User: The target is profilin, with this sequence: MSWQSYVDNLMADGSCQDSAIVGYTDAKYVWAAHAGGTFSNITPQEIDVLIGKDRTSFFTNGMALGSKKCSVIRDSLHNEGDWTMDIRTKSQGGEPTYNITVGKAGKALVLVMGKEGVHGGQLNKKAFTMAEYLRKSGS

The starting binder is a nanobody, numbered sequentially along its chain: QVQLQESGGGLVQAGGSLRLSCAVSGIPGGKYDAYWYRQAPGKQRELVAIIFVGGLKLYADSAKGRFTISRDNTKNTVYLQMDNLKPEDTAVYYCNALDASGDYWGQGTQVTVSS

A model of the two together, with the target as the first chain:
């Protein structure tokens, strides 16, 4: 099964506007992403911020994902049993904000971005369950 | 209003089979990701299987090769076929549906596997 197939299945229920599978160990880059979405532009430097040991600076300074500025809402990415991080896009010029969850597997991150109005808890479950599956499967 | 109702649980001998059904109303068939979870006494709820809208099926290690998730979109029903059951499979099994509107749970059905 291709990594793009995981992305396509994350998108299929219509709750997400974007999703991606991103490597964070040896293959530190986007493995697959929704075509034309923001996550396809995620850089290795942005991945380093996501997985880094500094878990406090991004609450003050924000972060970027595919150059899109974001705020961190909740971080448990390195917490055993959770391995998720909740993020929200920042509004530029009055556009809506969107919820994002990052789920951490053994070698990959699962990212989902909801459509307008999709609650963070739904996205957290979606990222968590996919990441848990990948972790237990060796990825 | 979205409702999920599980059925098909019961007592079965080790090595036996059961098919669980989850009748779904309030969301169109095929428009939600469907999950089976289980929870044994004193343990945390654990994922058993997922079927995505796009057709991808994912299984927990404990279920691979023995359990099959499926769905009938016309009947708006999700199934879990459980074969070669073991006492360790004893649990309450929960159907769960996730779509853009929410995260919906059934009440659960008891599966008990005797040795």
């Amino acid at each position: 099964m291709s990594w793009q197939s995981y992305v396509d299945n994350l998108m299929a229920d219509g709750s997400c506007q974007d999703s991606a599978i991103v490597g964070y160990t040896d293959a530190k880059y986007v493995w697959a992403a929704h075509a034309g979405g923001t996550f396809s532009n995620i850089t290795p430097q942005e991945i380093d911020v996501l997985i880094g040991k500094d878990r406090t600076s991004f609450f003050t300074n924000g972060m970027a994902l595919g150059s899109k500025k974001c705020s961190v809402i909740r971080d448990s990415l390195h917490n055993e049993g959770d391995w998720t991080m909740d993020i929200r896009t920042k509004s530029q010029g009055g556009e809506p904000t969107y919820n994002i969850t990052v789920g951490k597997a053994g070698k990959a991150l699962v990212l989902v971005m909801g459509k307008e109005g999709v609650h963070g808890g739904q996205l957290n479950k979606k990222a968590f369950t996919m990441a848990e599956y990948l972790r237990k499967s060796g990825s | 209003q979205v409702q999920l109702q599980e059925s098909g649980g019961g007592l079965v001998q080790a090595g036996g089979s059961l098919r669980l059904s989850c009748a779904v109303s309030g969301i169109p068939g095929g428009k939600y990701d469907a999950y089976w979870y289980r929870q044994a006494p004193g343990k945390q709820r654990e994922l058993v299987a997922i079927i995505f809208v796009g057709g991808l099926k994912l299984y927990a290690d404990s279920a691979k090769g023995r359990f099959t998730i499926s769905r009938d979109n016309t009947k708006n029903t999700v199934y879990l076929q459980m074969d070669n059951l073991k006492p360790e499979d004893t649990a309450v099994y929960y159907c769960n549906a996730l779509d853009a509107s929410g995260d919906y749970w059934g009440q659960g059905t008891q599966v008990t596997v005797s040795s």

Where does it sit?

Reply: On a mostly helical face of profilin. The binder's CDR2 lies against target Met1, Tyr6, Asn9, Ala12, Asp13, Met130 and Tyr133. CDR3 meets target Ser15, Gln122 and Lys125, while CDR1 reaches Asp13, Lys125, Lys126 and Thr129. All structures and binding outcomes here are predictions from modeled complexes, not measurements.

User: Taking the starting design as the baseline, do Gly102Thr and Asp103Gln together improve affinity?

Reply: No, predicted affinity drops sharply. In the baseline's CDR3, Gly102 only grazes target Gln122, while Asp103 forms a salt bridge with target Lys125. The new design has no reliable pose to inspect. Removing the negative charge could be costly, as could replacing a flexible glycine with a branched residue, but the two effects can't be separated.

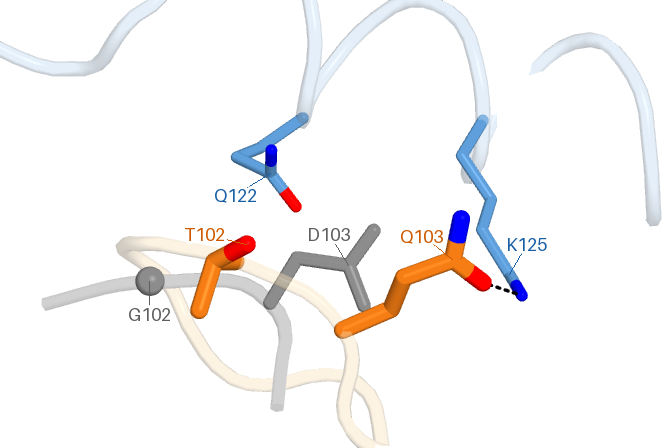
Binder mutations Gly102Thr and Asp103Gln near target Gln122 and Lys125, with old side chains gray, new ones orange and target residues blue. In every panel, a dashed line is a polar contact in that particular model; the text counts only contacts that most of the models share.

User: Is binding better after Phe52Trp, or not?

Reply: Better, the model predicts. In CDR2, Phe52 packs against target Asn9 and Met130, whereas tryptophan spans Thr129, Met130 and Tyr133. Its larger ring probably covers this fairly nonpolar patch more fully. Other contacts shift too: binder Ile50 reaches target Thr129, binder Asp61 forms a salt bridge with target Lys136, and a backbone hydrogen bond to target Asn9 passes from binder Leu56 to Gly54. This design becomes the baseline.

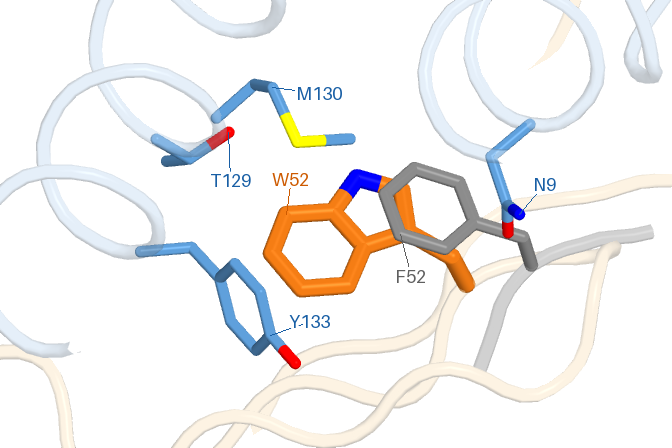
Binder Phe52Trp with target Asn9, Thr129, Met130 and Tyr133.

User: I need a binder at least as good as the baseline. Does Trp52Phe with Leu56Lys clear that bar?

Reply: No, it is predicted to fall far short. The pair shrinks the ring at binder position 52 and puts a charge where CDR2's Leu56 lies against target Met1, Tyr6, Asn9 and Tyr133. Lysine plausibly suits those uncharged neighbors poorly, but no dependable pose emerges, and neither mutation can be blamed alone.

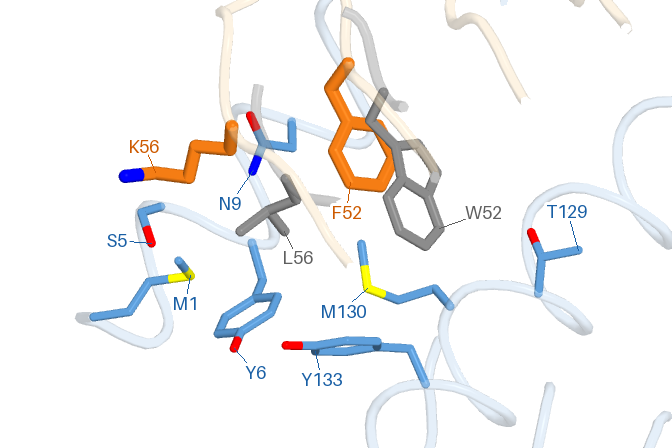
Binder Trp52Phe and Leu56Lys with target Met1, Tyr6, Asn9, Met130 and Tyr133.

User: Can I order Val53Ala with Leu58Ile without worrying about losing binding?

Reply: Yes, as far as predictions go: binding should improve. Both positions are in CDR2. Alanine keeps valine's contacts with target Ala12 and Asp13, and isoleucine keeps leucine's contact with target Tyr133 while leaving Glu132. Binder Trp52 trades target Thr129 and Tyr133 for Leu10 and Lys126, suggesting that the loop settles differently. This design alone can't apportion the credit, and both mutations join the baseline.

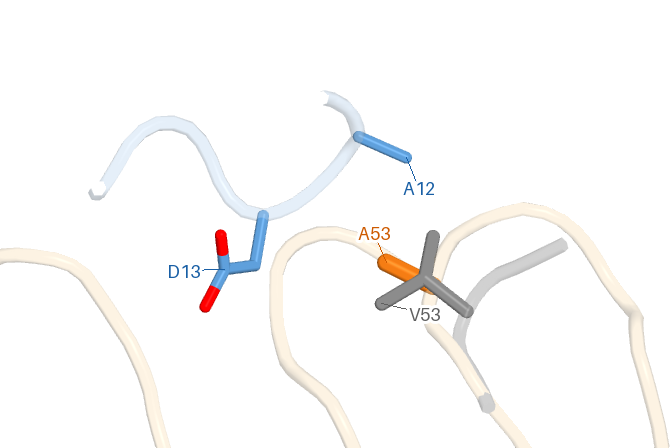
Binder Val53Ala with target Ala12 and Asp13.

User: Is Trp52Phe on its own enhancing, neutral or detrimental?

Reply: Detrimental, by prediction. Binder Trp52 now touches target Asn9, Leu10, Lys126 and Met130. Phenylalanine retains only Asn9 and Met130, apparently because its single ring can't reach across the site. Tryptophan stays.

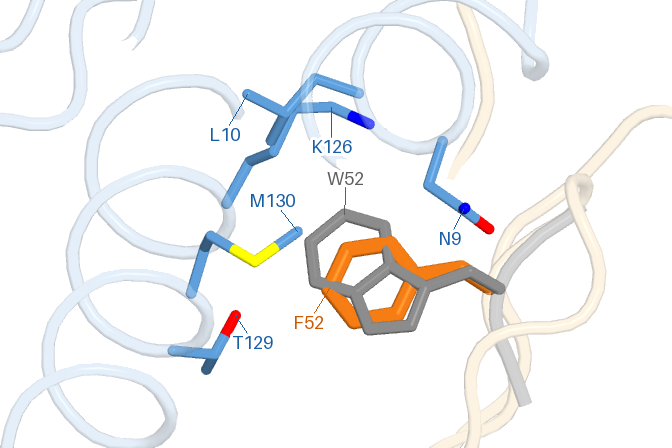
Binder Trp52Phe with target Asn9, Leu10, Lys126 and Met130.

User: Does Asp33Thr improve affinity?

Reply: Yes, computed affinity improves. In CDR1, Asp33 forms a salt bridge with target Lys126, but it also sits against target Asp13, which carries the same negative charge. Neutral threonine gives up the bridge and hydrogen-bonds to Asp13. Turning a repulsion into a polar partnership seems to be worth more than the lost charge pair. Binder Gly54 also regains a backbone hydrogen bond to target Asn9 that it lacked in the baseline. Thr33 is carried forward.

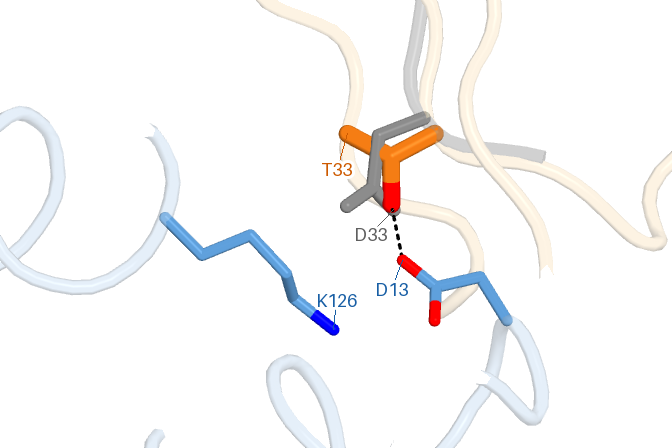
Binder Asp33Thr with target Asp13 and Lys126.

User: Is binding better after Ala100Leu?

Reply: No, it's predicted to be worse. In CDR3, Ala100 rests on target Gly14 and makes a backbone-to-backbone hydrogen bond with target Asp13. Leucine keeps both and finds no new partner, while binder Thr33 stops packing on Asp13. The extra bulk may disturb the fit around this target loop.

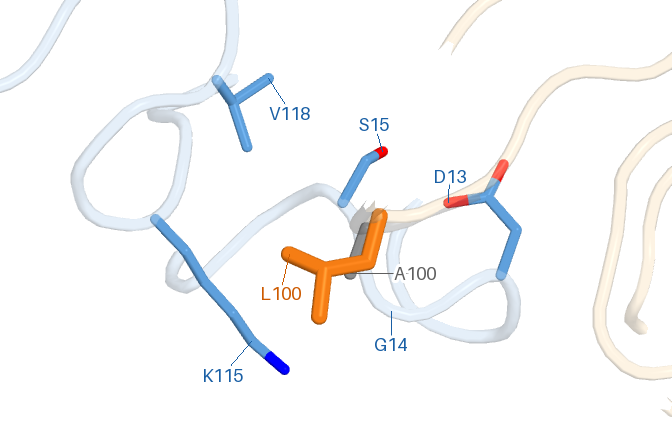
Binder Ala100Leu with target Asp13, Gly14 and Ser15.

User: Is Leu56Ile at least as good as the baseline?

Reply: No, the prediction falls short. Binder Leu56 packs against target Met1, Tyr6, Asn9 and Met130. Isoleucine keeps the backbone hydrogen bond to Asn9 and most of that packing, but loses Met130. The two side chains are the same size, so branching nearer the backbone probably costs the reach.

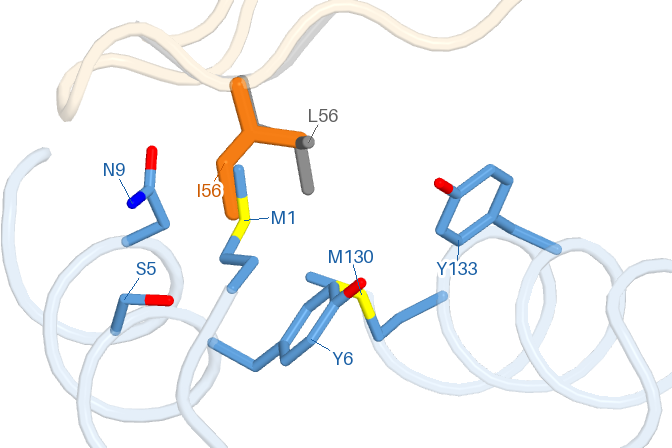
Binder Leu56Ile with target Met1, Tyr6, Asn9 and Met130.

User: With Thr33 in place, can I order Trp52Phe without losing binding?

Reply: No, binding is expected to drop. The smaller ring again loses target Leu10 and Lys126. Binder Gly54 also loses its hydrogen bond to target Asn9, and binder Leu98 its contact with Lys126, so tryptophan may help hold its neighbors in position.

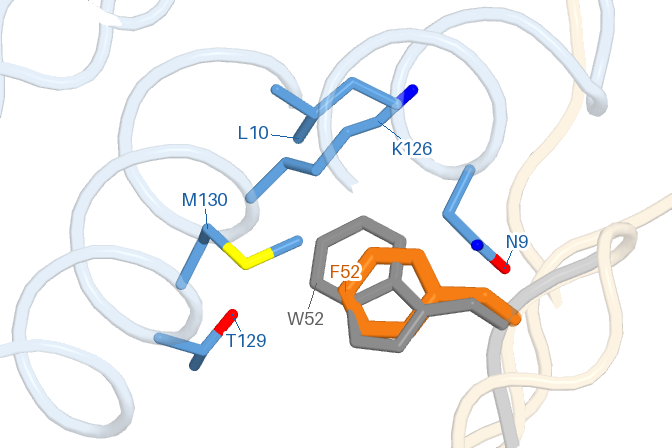
Binder Trp52Phe beside target Asn9, Leu10, Lys126 and Met130.

User: How would you classify Ala53Arg: enhancing, neutral or detrimental?

Reply: Strongly detrimental in the model. Arginine keeps alanine's contacts with target Ala12 and Asp13 and adds a hydrogen bond to the Ala12 backbone, but forms no salt bridge with Asp13. Meanwhile, binder Thr33 no longer packs on Asp13, nor binder Asp103 on target Gln122. A long side chain here probably crowds the interface, at a cost the new bond can't repay.

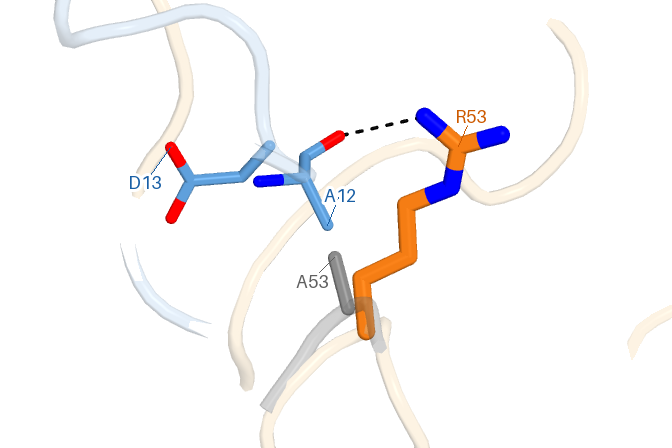
Binder Ala53Arg with target Ala12 and Asp13.

User: Does combining Thr33Tyr with Leu98Ile raise affinity?

Reply: No, modeled affinity falls steeply. Tyrosine lies against target Asp13 and Lys126 but lacks threonine's hydrogen bond to Asp13. In CDR3, isoleucine keeps leucine's contact with target Gln122 and swaps Lys126 for Lys125. Binder Tyr35 and Trp52 gain contact with target Thr129, yet binder Asp61 loses its salt bridge to target Lys136, and binder Ala100 leaves target Gly14. The interface seems to rearrange unfavorably, and either mutation could be responsible.

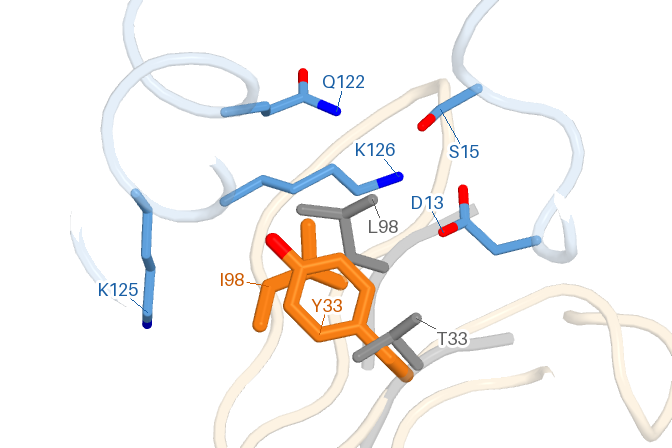
Binder Thr33Tyr and Leu98Ile with target Asp13, Gln122, Lys125 and Lys126.

User: Is binding better after Ile58Leu, or not?

Reply: Not better. It's predicted to be much worse. Both residues pack on target Tyr133, and the visible difference lies elsewhere, with binder Thr33 losing its packing on target Asp13. The contacts don't explain so large a drop, but this isolated reversal shows that isoleucine matters in the present baseline.

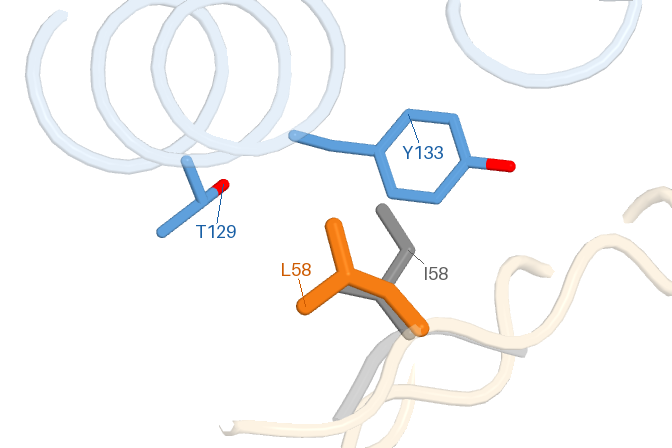
Binder Ile58Leu with target Thr129 and Tyr133.

User: Does Thr33Lys with Trp52Thr at least match the baseline?

Reply: No, it falls far below it in the prediction, and the binder adopts a different pose. Threonine at position 52 makes no lasting contact, where tryptophan covered target Asn9, Leu10, Lys126 and Met130. Lys33 leaves target Asp13 for a salt bridge with target Asp82 and a hydrogen bond to target Asn124. Those bonds belong to the new pose, so they don't show that lysine suits the original site. Either mutation could drive the move.

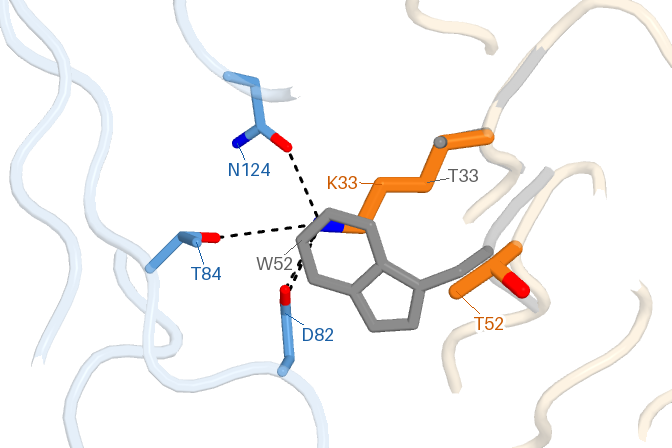
Binder Thr33Lys and Trp52Thr with target Asp82, Thr84 and Asn124, the old binder overlaid on the new pose.

User: Can I order Ala53Val without risking binding?

Reply: No, a large loss is predicted. Valine touches target Ala12 and Asp13 just as alanine does, but binder Thr33 loses its packing on Asp13 and binder Gly55 its backbone hydrogen bond to target Asn9. Together with arginine, this suggests there is little room beyond a methyl group. Like isoleucine at 58, alanine at 53 matters individually in this baseline.

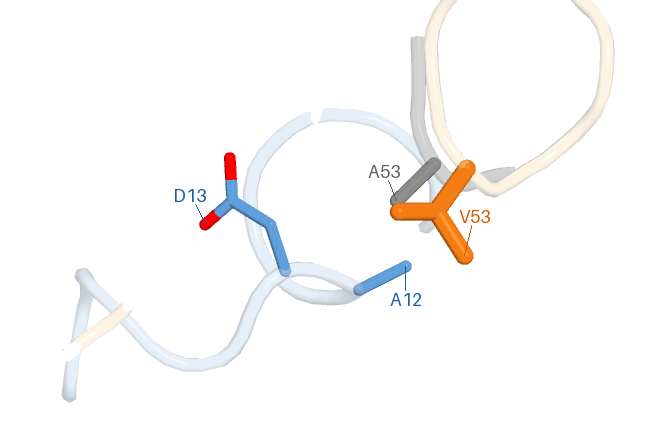
Binder Ala53Val with target Ala12 and Asp13.

User: Is Gly102Ala enhancing, neutral or detrimental?

Reply: Detrimental, according to the model. Either residue merely brushes target Gln122, so the contacts offer no explanation. CDR3 may need a backbone shape that glycine adopts more easily. That would also fit the earlier design containing threonine here, but it remains an inference.

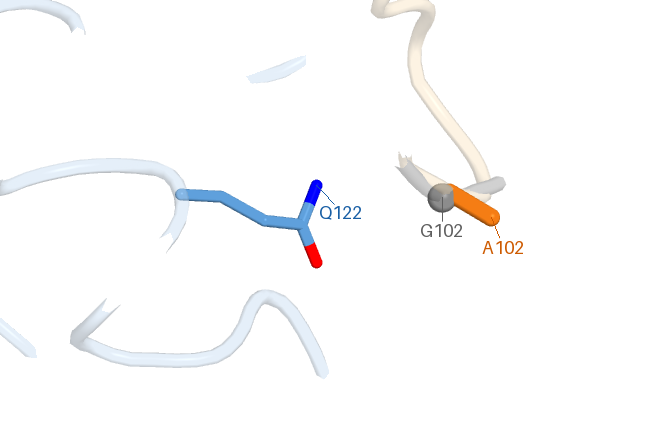
Binder Gly102Ala with target Gln122.

User: Does Asn96His improve affinity?

Reply: No, predicted affinity drops. At the base of CDR3, histidine preserves asparagine's hydrogen bond to target Lys125, but binder Asp103 loses its salt bridge to that lysine. Asp103 hydrogen-bonds to target Gln122 instead, and binder Leu98 reaches target Ser15. The bulkier ring probably upsets the arrangement around Lys125, and the new contacts don't appear to compensate.

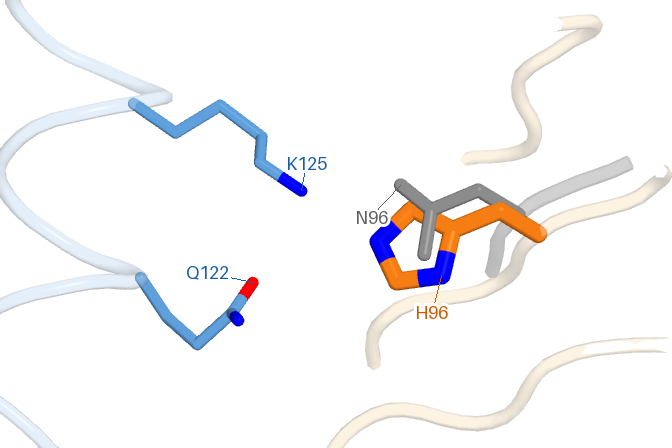
Binder Asn96His with target Gln122 and Lys125.

User: Is binding better after Gly55Tyr, or not?

Reply: Not better; it's predicted to be about the same. This CDR2 position hydrogen-bonds to target Asn9 through its backbone, which tyrosine does equally well. The ring adds no contact and presumably points away from the target. The baseline keeps glycine.

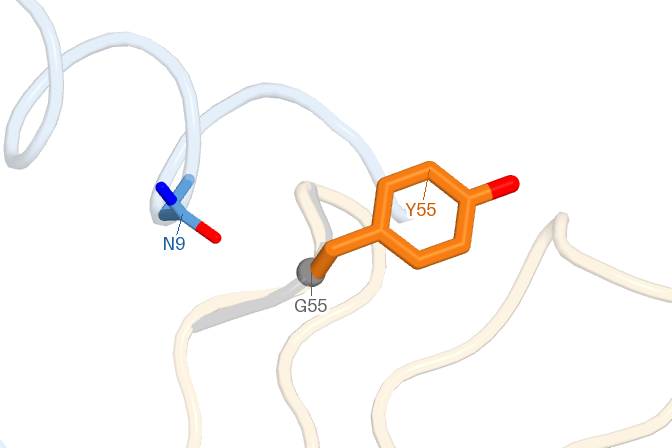
Binder Gly55Tyr with target Asn9.

User: Which design is best overall?

Reply: The one carrying Asp33Thr, Phe52Trp, Val53Ala and Leu58Ile. It is predicted to bind far better than the starting design, with a confidently modeled interface. Its sequence is: QVQLQESGGGLVQAGGSLRLSCAVSGIPGGKYTAYWYRQAPGKQRELVAIIWAGGLKIYADSAKGRFTISRDNTKNTVYLQMDNLKPEDTAVYYCNALDASGDYWGQGTQVTVSS

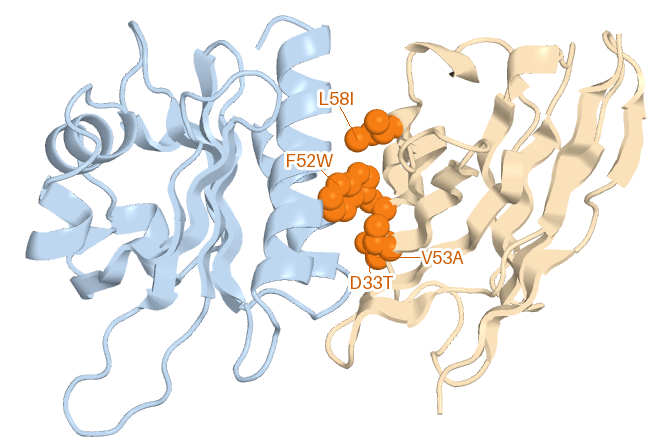
The whole final complex, with the target pale blue, the binder pale orange and side chains that differ from the start as orange spheres.

User: What does this target want from a binder?

Reply: The predictions favor a closely fitted CDR2. That means tryptophan at binder position 52 to span target Asn9, Leu10, Lys126 and Met130, leucine at 56 to reach from Met1 and Tyr6 to Met130, and isoleucine at 58 against Tyr133. The backbone of binder residues 54 to 56 hydrogen-bonds to target Asn9, and position 55 tolerates a large ring without benefit.

Around target Asp13, they favor small residues: a neutral hydrogen-bonding threonine at binder position 33, and alanine at 53 and 100. In CDR3, they favor keeping Asn96 and Asp103 paired with target Lys125, and glycine at 102. The best model also has binder Leu98 against target Gln122 and Lys126, and framework Asp61 paired with target Lys136, though neither is tested alone.

They argue against a negative charge beside target Asp13, extra bulk at binder positions 53, 96 or 100, and a smaller side chain at 52. Even swapping leucine and isoleucine at 56 or 58 is predicted to weaken binding, so shape appears to matter here as well as chemical class.